User: The target is a four helix bundle protein from bacteria.
Target sequence: MANIEIMKQIIRSSGSVGANYIEANEALSKKDFAMRVKICRKEAKESRYWLKLIEVMGEDTEKRRQSLINEATELMKIFGSIVEKVK
Starting nanobody: QVQLQESGGGLVQPGGSLRLSCAASGSISNIYIMGWYRQVPGKERELVATISRRGVTVFADSARGRFTISRGNAKNTVYLQMNNLKPEDTAVYYCWSLTLDSGNPVTWGQGTQVTVSS

A model of the two together, with the target as the first chain:
């Protein structure tokens, strides 16, 4: 897959994390909250996948890519813990 | 940048109670979810409780029924009331927040020690 298409996927999935996070925080029930957090986790996982595939040039850009992978991983773990415990 | 400061930890006997507080400062307008994790030395941090902007709460199985979580009036302070404490609750407790767009979406406090021992 060309890098341009990978970048489009990163933008889409990371934007979806933010949008569903906003909706999760407006939820009035645990079920609606959990549904939105599940989507956040899925999209964070997808963002991490695309970040692992993208090819970058230069030490500074590679450090940024790795920082974003670590951030997505932390978000996946946090959202996962919330979903697991929502019962 | 958000900063979190925990307080209220300490030594307590089994069956006792403690109330932890977490005050957020700095760029707090985008804090939506706050909560508590804990860490036993040598283990990964584990979720204890969270509270959303609308007051939806989530608890770990070990905490459910014994702990409650609430937010202060300004919603930048979070409280964890821990009742019927057990030795297994001994850990460093970290306040935690999730923001939307601070450039660093997850913030951790420095931690407060809770020790449950006779």
């Amino acid at each position: 897959m060309a890098n341009i298409e990978i970048m489009k996927q990163i933008i889409r999935s990371s934007g979806s994390v933010g949008a569903n996070y906003i909706e999760a925080n407006e939820a009035l029930s645990k079920k609606d909250f959990a549904m939105r957090v599940k989507i956040c986790r899925k999209e964070a996982k997808e963002s991490r996948y695309w970040l692992k595939l993208i090819e970058v040039m230069g030490e500074d850009t590679e450090k940024r890519r790795q920082s974003l992978i670590n951030e997505a991983t932390e978000l996946m773990k946090i959202f996962g813990s919330i979903v697991e415990k929502v019962k | 940048q958000v900063q979190l400061q925990e307080s209220g930890g300490g030594l307590v006997q089994p069956g006792g109670s403690l109330r932890l507080s977490c005050a957020a400062s700095g760029s707090i307008s985008n804090i939506y979810i706050m909560g508590w994790y804990r860490q036993v030395p040598g283990k990964e941090r584990e979720l204890v409780a969270t509270i959303s902007r609308r007051g939806v709460t989530v608890f770990a199985d070990s905490a459910r029924g014994r702990f409650t979580i609430s937010r202060g009036n300004a919603k930048n302070t979070v409280y964890l009331q821990m009742n019927n404490l057990k030795p297994e609750d001994t850990a460093v407790y970290y306040c935690w927040s999730l923001t939307l767009d601070s450039g660093n979406p997850v913030t951790w406090g420095q931690g407060t020690q809770v020790t449950v021992s006779s």
Every gain, loss or tie discussed here is a computed estimate, as are the structures; none of it was measured at the bench. Round one makes two edits to the binder, L to V at position 98 and P to H at position 105, both in CDR3. Is the L98V, P105H variant a stronger binder than the running best, which for now is the starting design?

Expert: No, it is predicted to be much weaker, so the starting design stays the running best. In that design, L98 lies against the target's Y21 and F79 and its backbone hydrogen-bonds to Y21, while P105 rests on the target's E71. With both edits in place, the model no longer settles on a reliable binding pose. Valine is shorter than leucine and may fill the space by Y21 and F79 less well, but the pair was tried together, so the blame can't be divided.

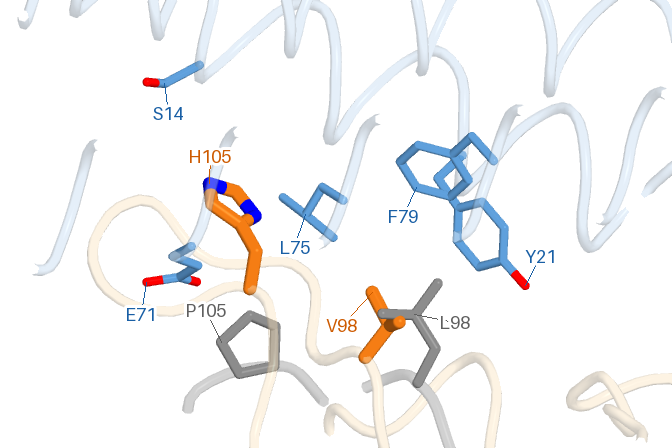
L98V and P105H in CDR3, near target residues Y21, E71, L75 and F79, with the old side chains gray, the new ones orange and the target's residues blue. Dashes in these pictures mark polar contacts in a single prediction; the text goes by what most predictions agree on, which may be fewer bonds.

User: Round two edits I to L at position 33 in CDR1 and V to I at position 56 in CDR2. Would I33L with V56I help or hurt the interaction with the target?

Expert: Help, according to the prediction, and this variant becomes the running best. L33 keeps everything I33 had: contact with the target's Y21, N25 and F33, and a backbone hydrogen bond to Y21. I56 still covers K30 and F33 and now reaches S29 as well. Next to it, the backbone of the binder's T57 gains a hydrogen bond to K30, though R53 loses its contact with N25. The larger isoleucine probably covers more of the surface around F33, but the two edits weren't separated.

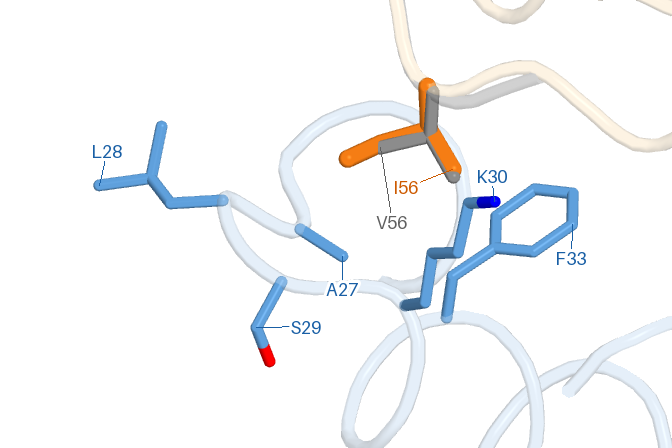
V56I in CDR2, beside target residues L28, S29, K30 and F33.

User: Round three puts F at two positions: L to F at 33 and V to F at 58, in CDR2. Is this binder a worse binder after L33F and V58F than the running best is?

Expert: Yes, it is predicted to bind far worse, and the running best is unchanged. Before the edits, L33 sits among Y21, N25 and F33 of the target, and V58 lies against K85 and V86. Afterwards the model finds no dependable placement for the binder. Phenylalanine is bulkier than either residue it replaces, so crowding is a plausible cause, at one site or both.

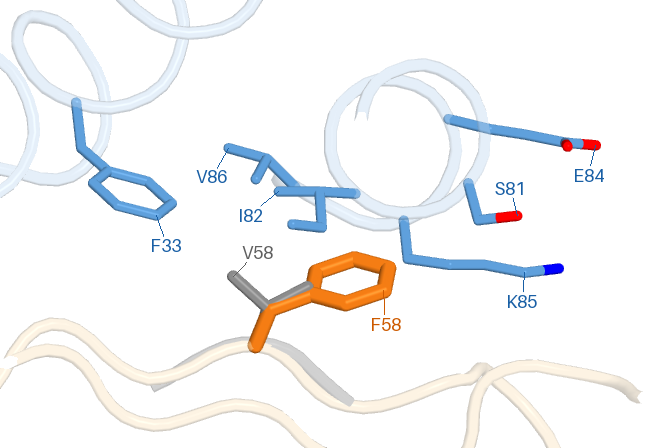
V58F laid onto the earlier design's pose, near target residues F33, I82, K85 and V86.

User: Round four is a single edit in CDR3, G to E at position 103. I'd welcome your opinion on whether G103E pushes the affinity of the binder up or down.

Expert: Down, and by a wide margin in the prediction, so the edit isn't kept. G103 makes only slight contact with the target's E71, and with glutamate there the predicted pose becomes unreliable. Both side chains would carry a negative charge, so repulsion between E103 and E71 is a likely reason.

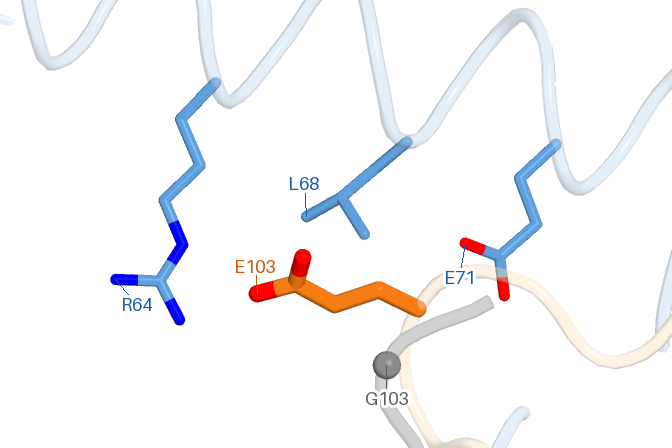
G103E laid onto the earlier design's pose, near target residues R64, L68 and E71.

User: Round five changes L to M at position 100, also in CDR3. Would L100M be a step backward for this binder?

Expert: No, more like standing still: predicted binding is about the same, and the running best keeps its leucine. L100 touches the target's Y21 and I22. M100 holds on to Y21 but trades I22 for G18. Both side chains are nonpolar and similar in size, which probably explains why so little changes.

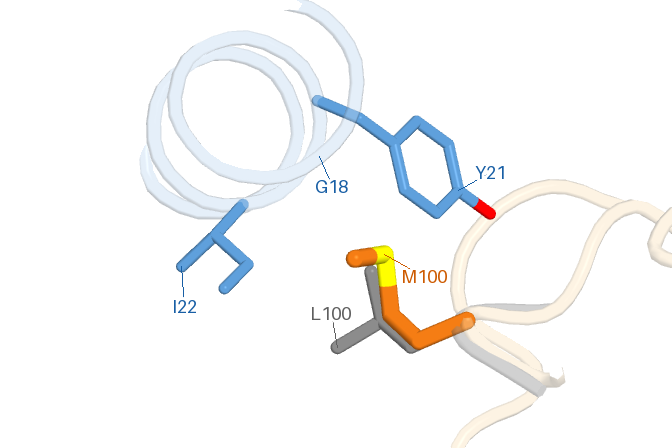
L100M in CDR3, beside target residues G18, Y21 and I22.

User: Round six edits two neighbors in CDR1, I to A at position 31 and Y to N at position 32. What is the expected binding outcome of I31A with Y32N?

Expert: Probably improved binding, and the variant becomes the new running best. Position 31 has no lasting contact with the target before or after. N32 still touches Y21 and N25, just as Y32 did. Elsewhere, the binder's A60 now meets K85 and L100 reaches L75, while L33 lets go of N25. The smaller, polar asparagine may simply sit well beside the target's own N25, but the contacts don't show which edit brings the gain.

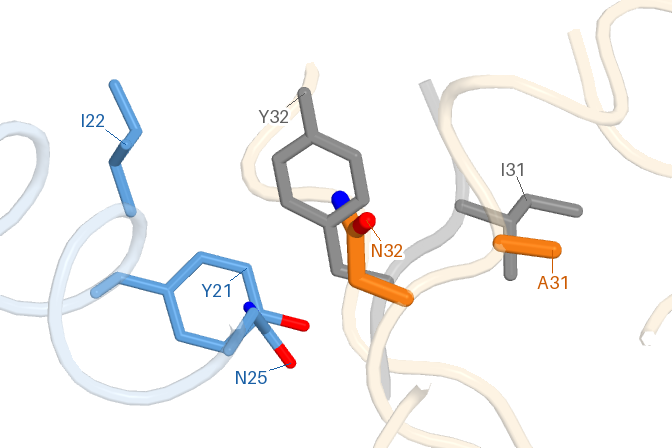
I31A and Y32N in CDR1, near target residues Y21, I22 and N25.

User: Round seven makes two CDR2 edits, R to D at position 54 and V to R at position 58. Is the R54D, V58R variant a stronger binder than the running best?

Expert: No, much weaker by prediction, and the running best stands. R54 forms a salt bridge with the target's E26 and also touches L28, while V58 lies against K85 and V86. With both edits, no trustworthy pose comes out. D54 would face E26 with a matching negative charge, which probably turns an attraction into a repulsion. R58 replaces a nonpolar side chain with a charged one, and its share of the loss is unknown.

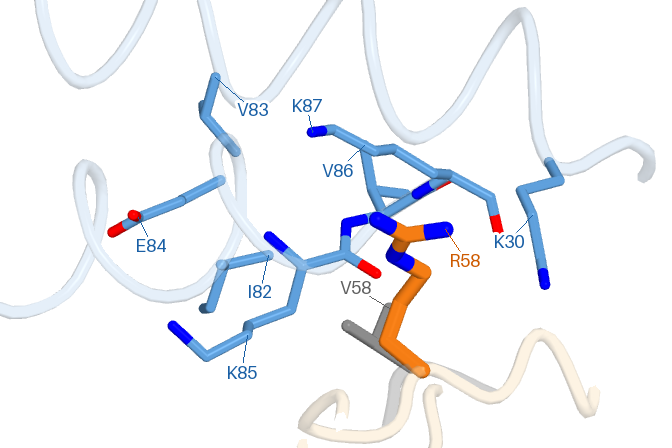
V58R laid onto the earlier design's pose, near target residues K30, I82, K85, V86 and K87.

User: Round eight pairs I to Y at position 56 with V to I at position 106, in CDR3. Would I56Y with V106I help or hurt the interaction with the target?

Expert: Hurt, and badly, in the prediction; neither edit is carried forward. Y56 gains hydrogen bonds to the backbone of the target's L28 and S29 but loses F33. I106 keeps E74 and I78 and adds L75. The change nearby is more telling: R54 gives up its salt bridge with E26 for a hydrogen bond to the backbone of A27. Losing that pairing of opposite charges may outweigh the new contacts, though the edits can't be judged separately.

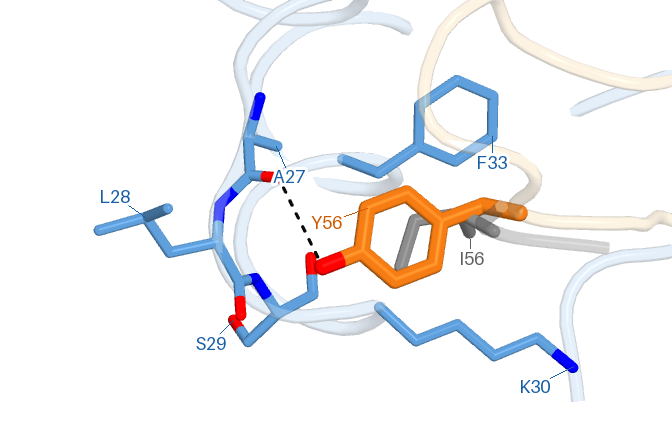
I56Y in CDR2, beside target residues L28, S29, K30 and F33.

User: Round nine goes back to position 56 with I to T, alongside T to V at position 99 in CDR3. Is this binder a worse binder after I56T and T99V than the running best is?

Expert: Yes, it is predicted to bind far worse, and the running best holds. I56 covers S29, K30 and F33 of the target, whereas T99 only grazes Y21. After the edits the model can't place the binder with confidence. Threonine is smaller and more polar than isoleucine, so it likely offers F33 less, but T99V may contribute too.

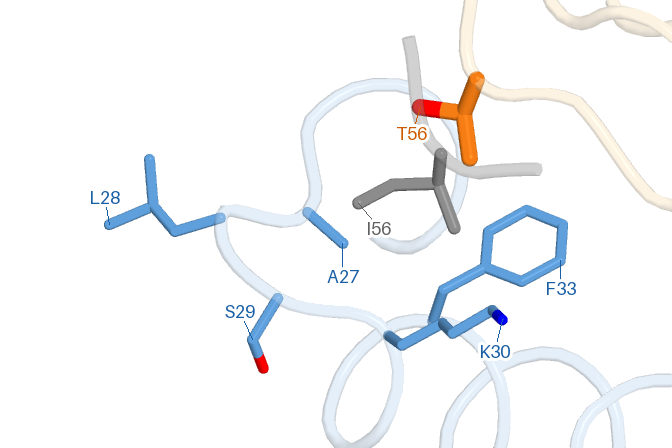
I56T in CDR2, near target residues L28, S29, K30 and F33.

User: Round ten changes the two adjacent arginines in CDR2, R to T at position 53 and R to L at position 54. I'd welcome your opinion on whether R53T with R54L pushes the affinity of the binder up or down.

Expert: Down, in the prediction, though this is a plain loss and not a collapse. The running best keeps both arginines. R53 has only a light touch on the target's N25, and T53 improves on that with hydrogen bonds to N25 from both backbone and side chain. L54 still touches E26 but loses the salt bridge and the contact with L28. Leucine has no charge to pair with E26, which is the likely cost.

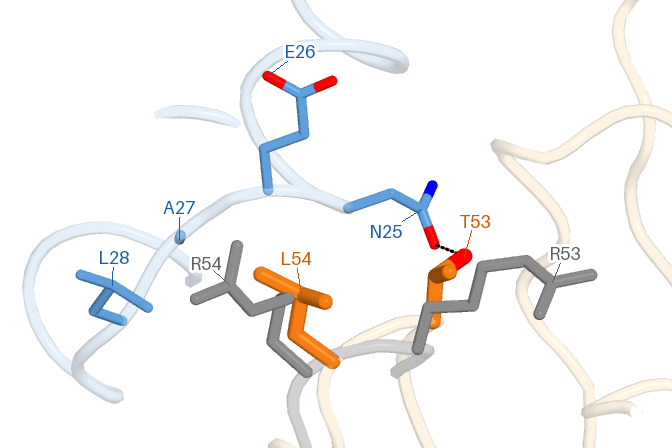
R53T and R54L in CDR2, beside target residues N25, E26, A27 and L28.

User: Round eleven edits N to S at position 32 and S to R at position 52, in CDR2. Would N32S with S52R be a step backward for this binder?

Expert: Yes, predicted binding worsens sharply, and the running best is untouched. N32 contacts Y21 and N25 on the target, and S52 lightly meets N25 and F33. The edited binder gets no dependable pose. Arginine is far larger than serine and charged, so it may be a poor fit beside F33, but how much N32S adds is unclear.

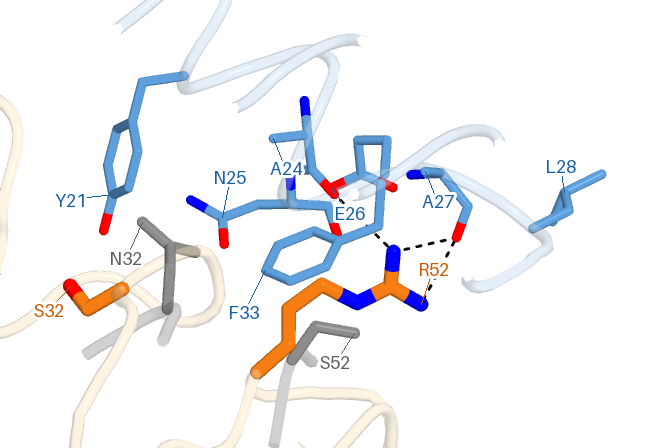
N32S and S52R, near target residues Y21, N25, E26 and F33.

User: Round twelve is D to S at position 101 in CDR3. What is the expected binding outcome of D101S?

Expert: Probably unchanged binding, so the running best keeps D101. Neither the aspartate nor the serine has any steady contact with the target. Removing a charge that touches nothing would be expected to matter little.

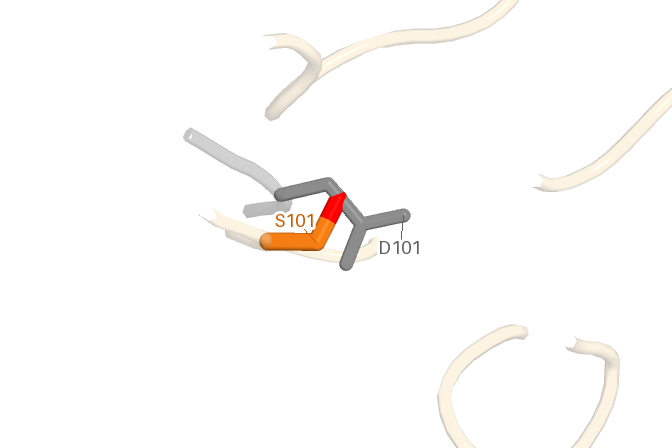
D101S in CDR3, where no target residue is close enough to be drawn.

User: Round thirteen retries G to E at position 103, this time on a running best that carries A31 and N32. Is the G103E variant a stronger binder than the running best?

Expert: No, weaker again by prediction, though less drastically than in round four, and G103 stays. This time the pose holds, and E103 makes the same slight contact with E71 that the glycine made. Other contacts slip away: N32 from Y21, A60 from K85 and P105 from L75. Two negative charges close together remain the likeliest explanation.

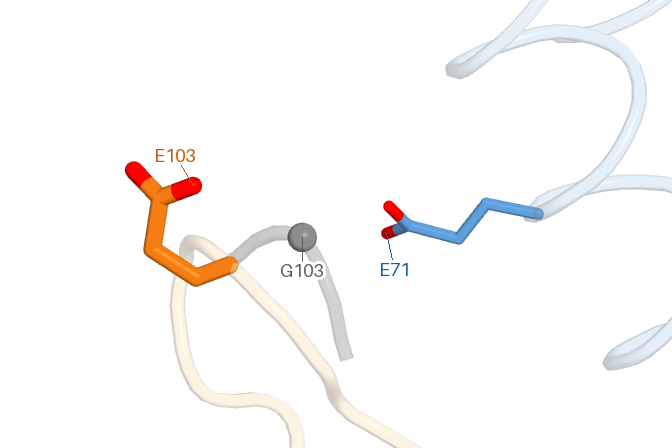
G103E in CDR3, beside target residue E71.

User: Round fourteen changes V to N at position 106. Would V106N help or hurt the interaction with the target?

Expert: Help, by prediction, and N106 joins the running best. V106 lies against E74 and I78 of the target. N106 gives up that nonpolar contact and hydrogen-bonds to E74 instead. A polar side chain probably suits the charged E74 better, and as the only edit in the round, it earns the credit.

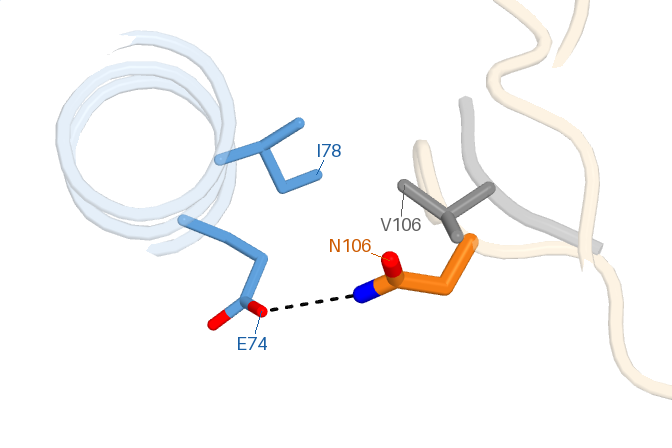
V106N in CDR3, beside target residues E74 and I78.

User: Round fifteen edits F to Y at position 59, in CDR2, and P to Q at position 105. Is this binder a worse binder after F59Y and P105Q than the running best is?

Expert: Yes, far worse in the prediction, and both edits are dropped. Position 59 only brushes K85 either way. P105 touches E71, E74, L75 and I78, and Q105 keeps only E71. Farther off, T57 loses its backbone hydrogen bond to K30, and R64 loses its bond to the backbone of K85. Glutamine is polar and probably suits L75 and I78 less well than proline, though F59Y isn't ruled out.

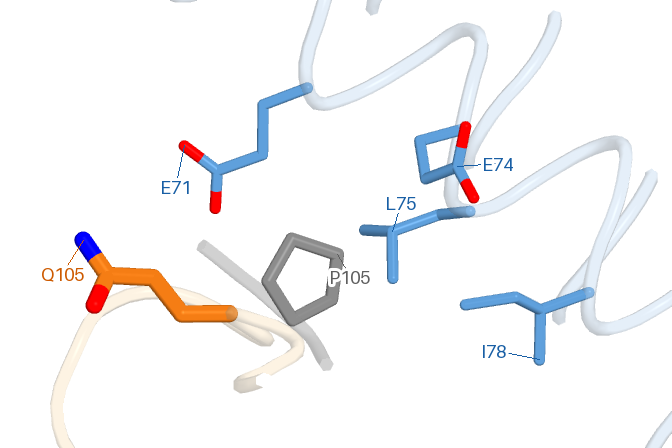
P105Q in CDR3, near target residues E71, E74, L75 and I78.

User: Round sixteen is V to E at position 58. I'd welcome your opinion on whether V58E pushes the affinity of the binder up or down.

Expert: Down, and steeply, in the prediction; the running best keeps V58. The valine lies against F33, K85 and V86 of the target, and with glutamate the model loses any reliable pose. A negative charge might have been expected to like K85, so losing a nonpolar side chain beside F33 and V86 probably matters more.

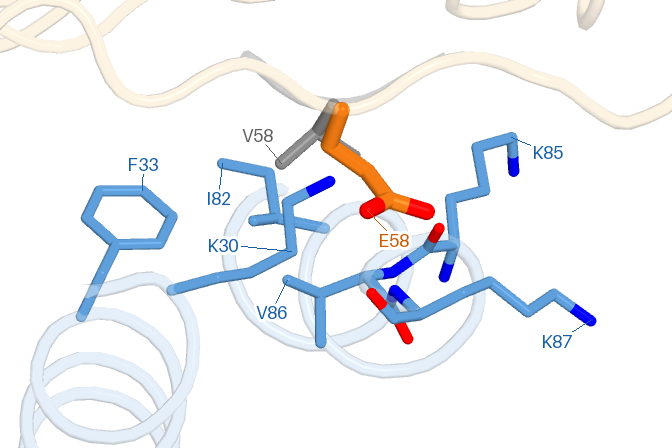
V58E laid onto the earlier design's pose, near target residues F33, K85, V86 and K87.

User: Which design comes out on top, and what does this target want from a binder?

Expert: The best is the round fourteen design, which carries I31A, Y32N, I33L, V56I and V106N and is predicted to bind far better than the start.
Best design: QVQLQESGGGLVQPGGSLRLSCAASGSISNANLMGWYRQVPGKERELVATISRRGITVFADSARGRFTISRGNAKNTVYLQMNNLKPEDTAVYYCWSLTLDSGNPNTWGQGTQVTVSS

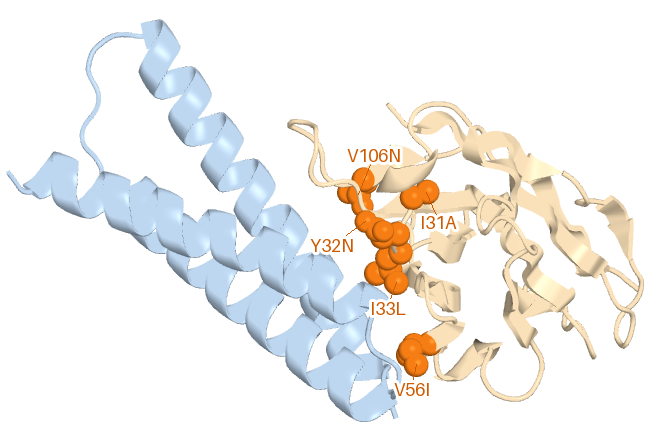
The whole complex, target pale blue and binder pale orange, with the side chains that differ from the start shown as orange spheres.

The predictions favor a nonpolar core with polar contacts around it. L33, L98 and L100 meet the target's Y21, and methionine serves about as well at 100. I56 covers F33 and K30; tyrosine and threonine there both came with large losses, each alongside another edit. V58 should stay small and nonpolar: glutamate fails on its own, and phenylalanine and arginine fail in pairs. P105 covers L75 and I78, and both rounds that replaced it fared far worse, again in company.

Around that core, charge and polarity count. R54 should keep its positive charge for E26, since every round that removed it lost ground. N106 suits E74, and N32 appears comfortable by Y21 and N25. What to avoid is a negative charge at 103, near E71, and probably a bulky charged residue at 52. Position 101 touches nothing, so it looks free to vary.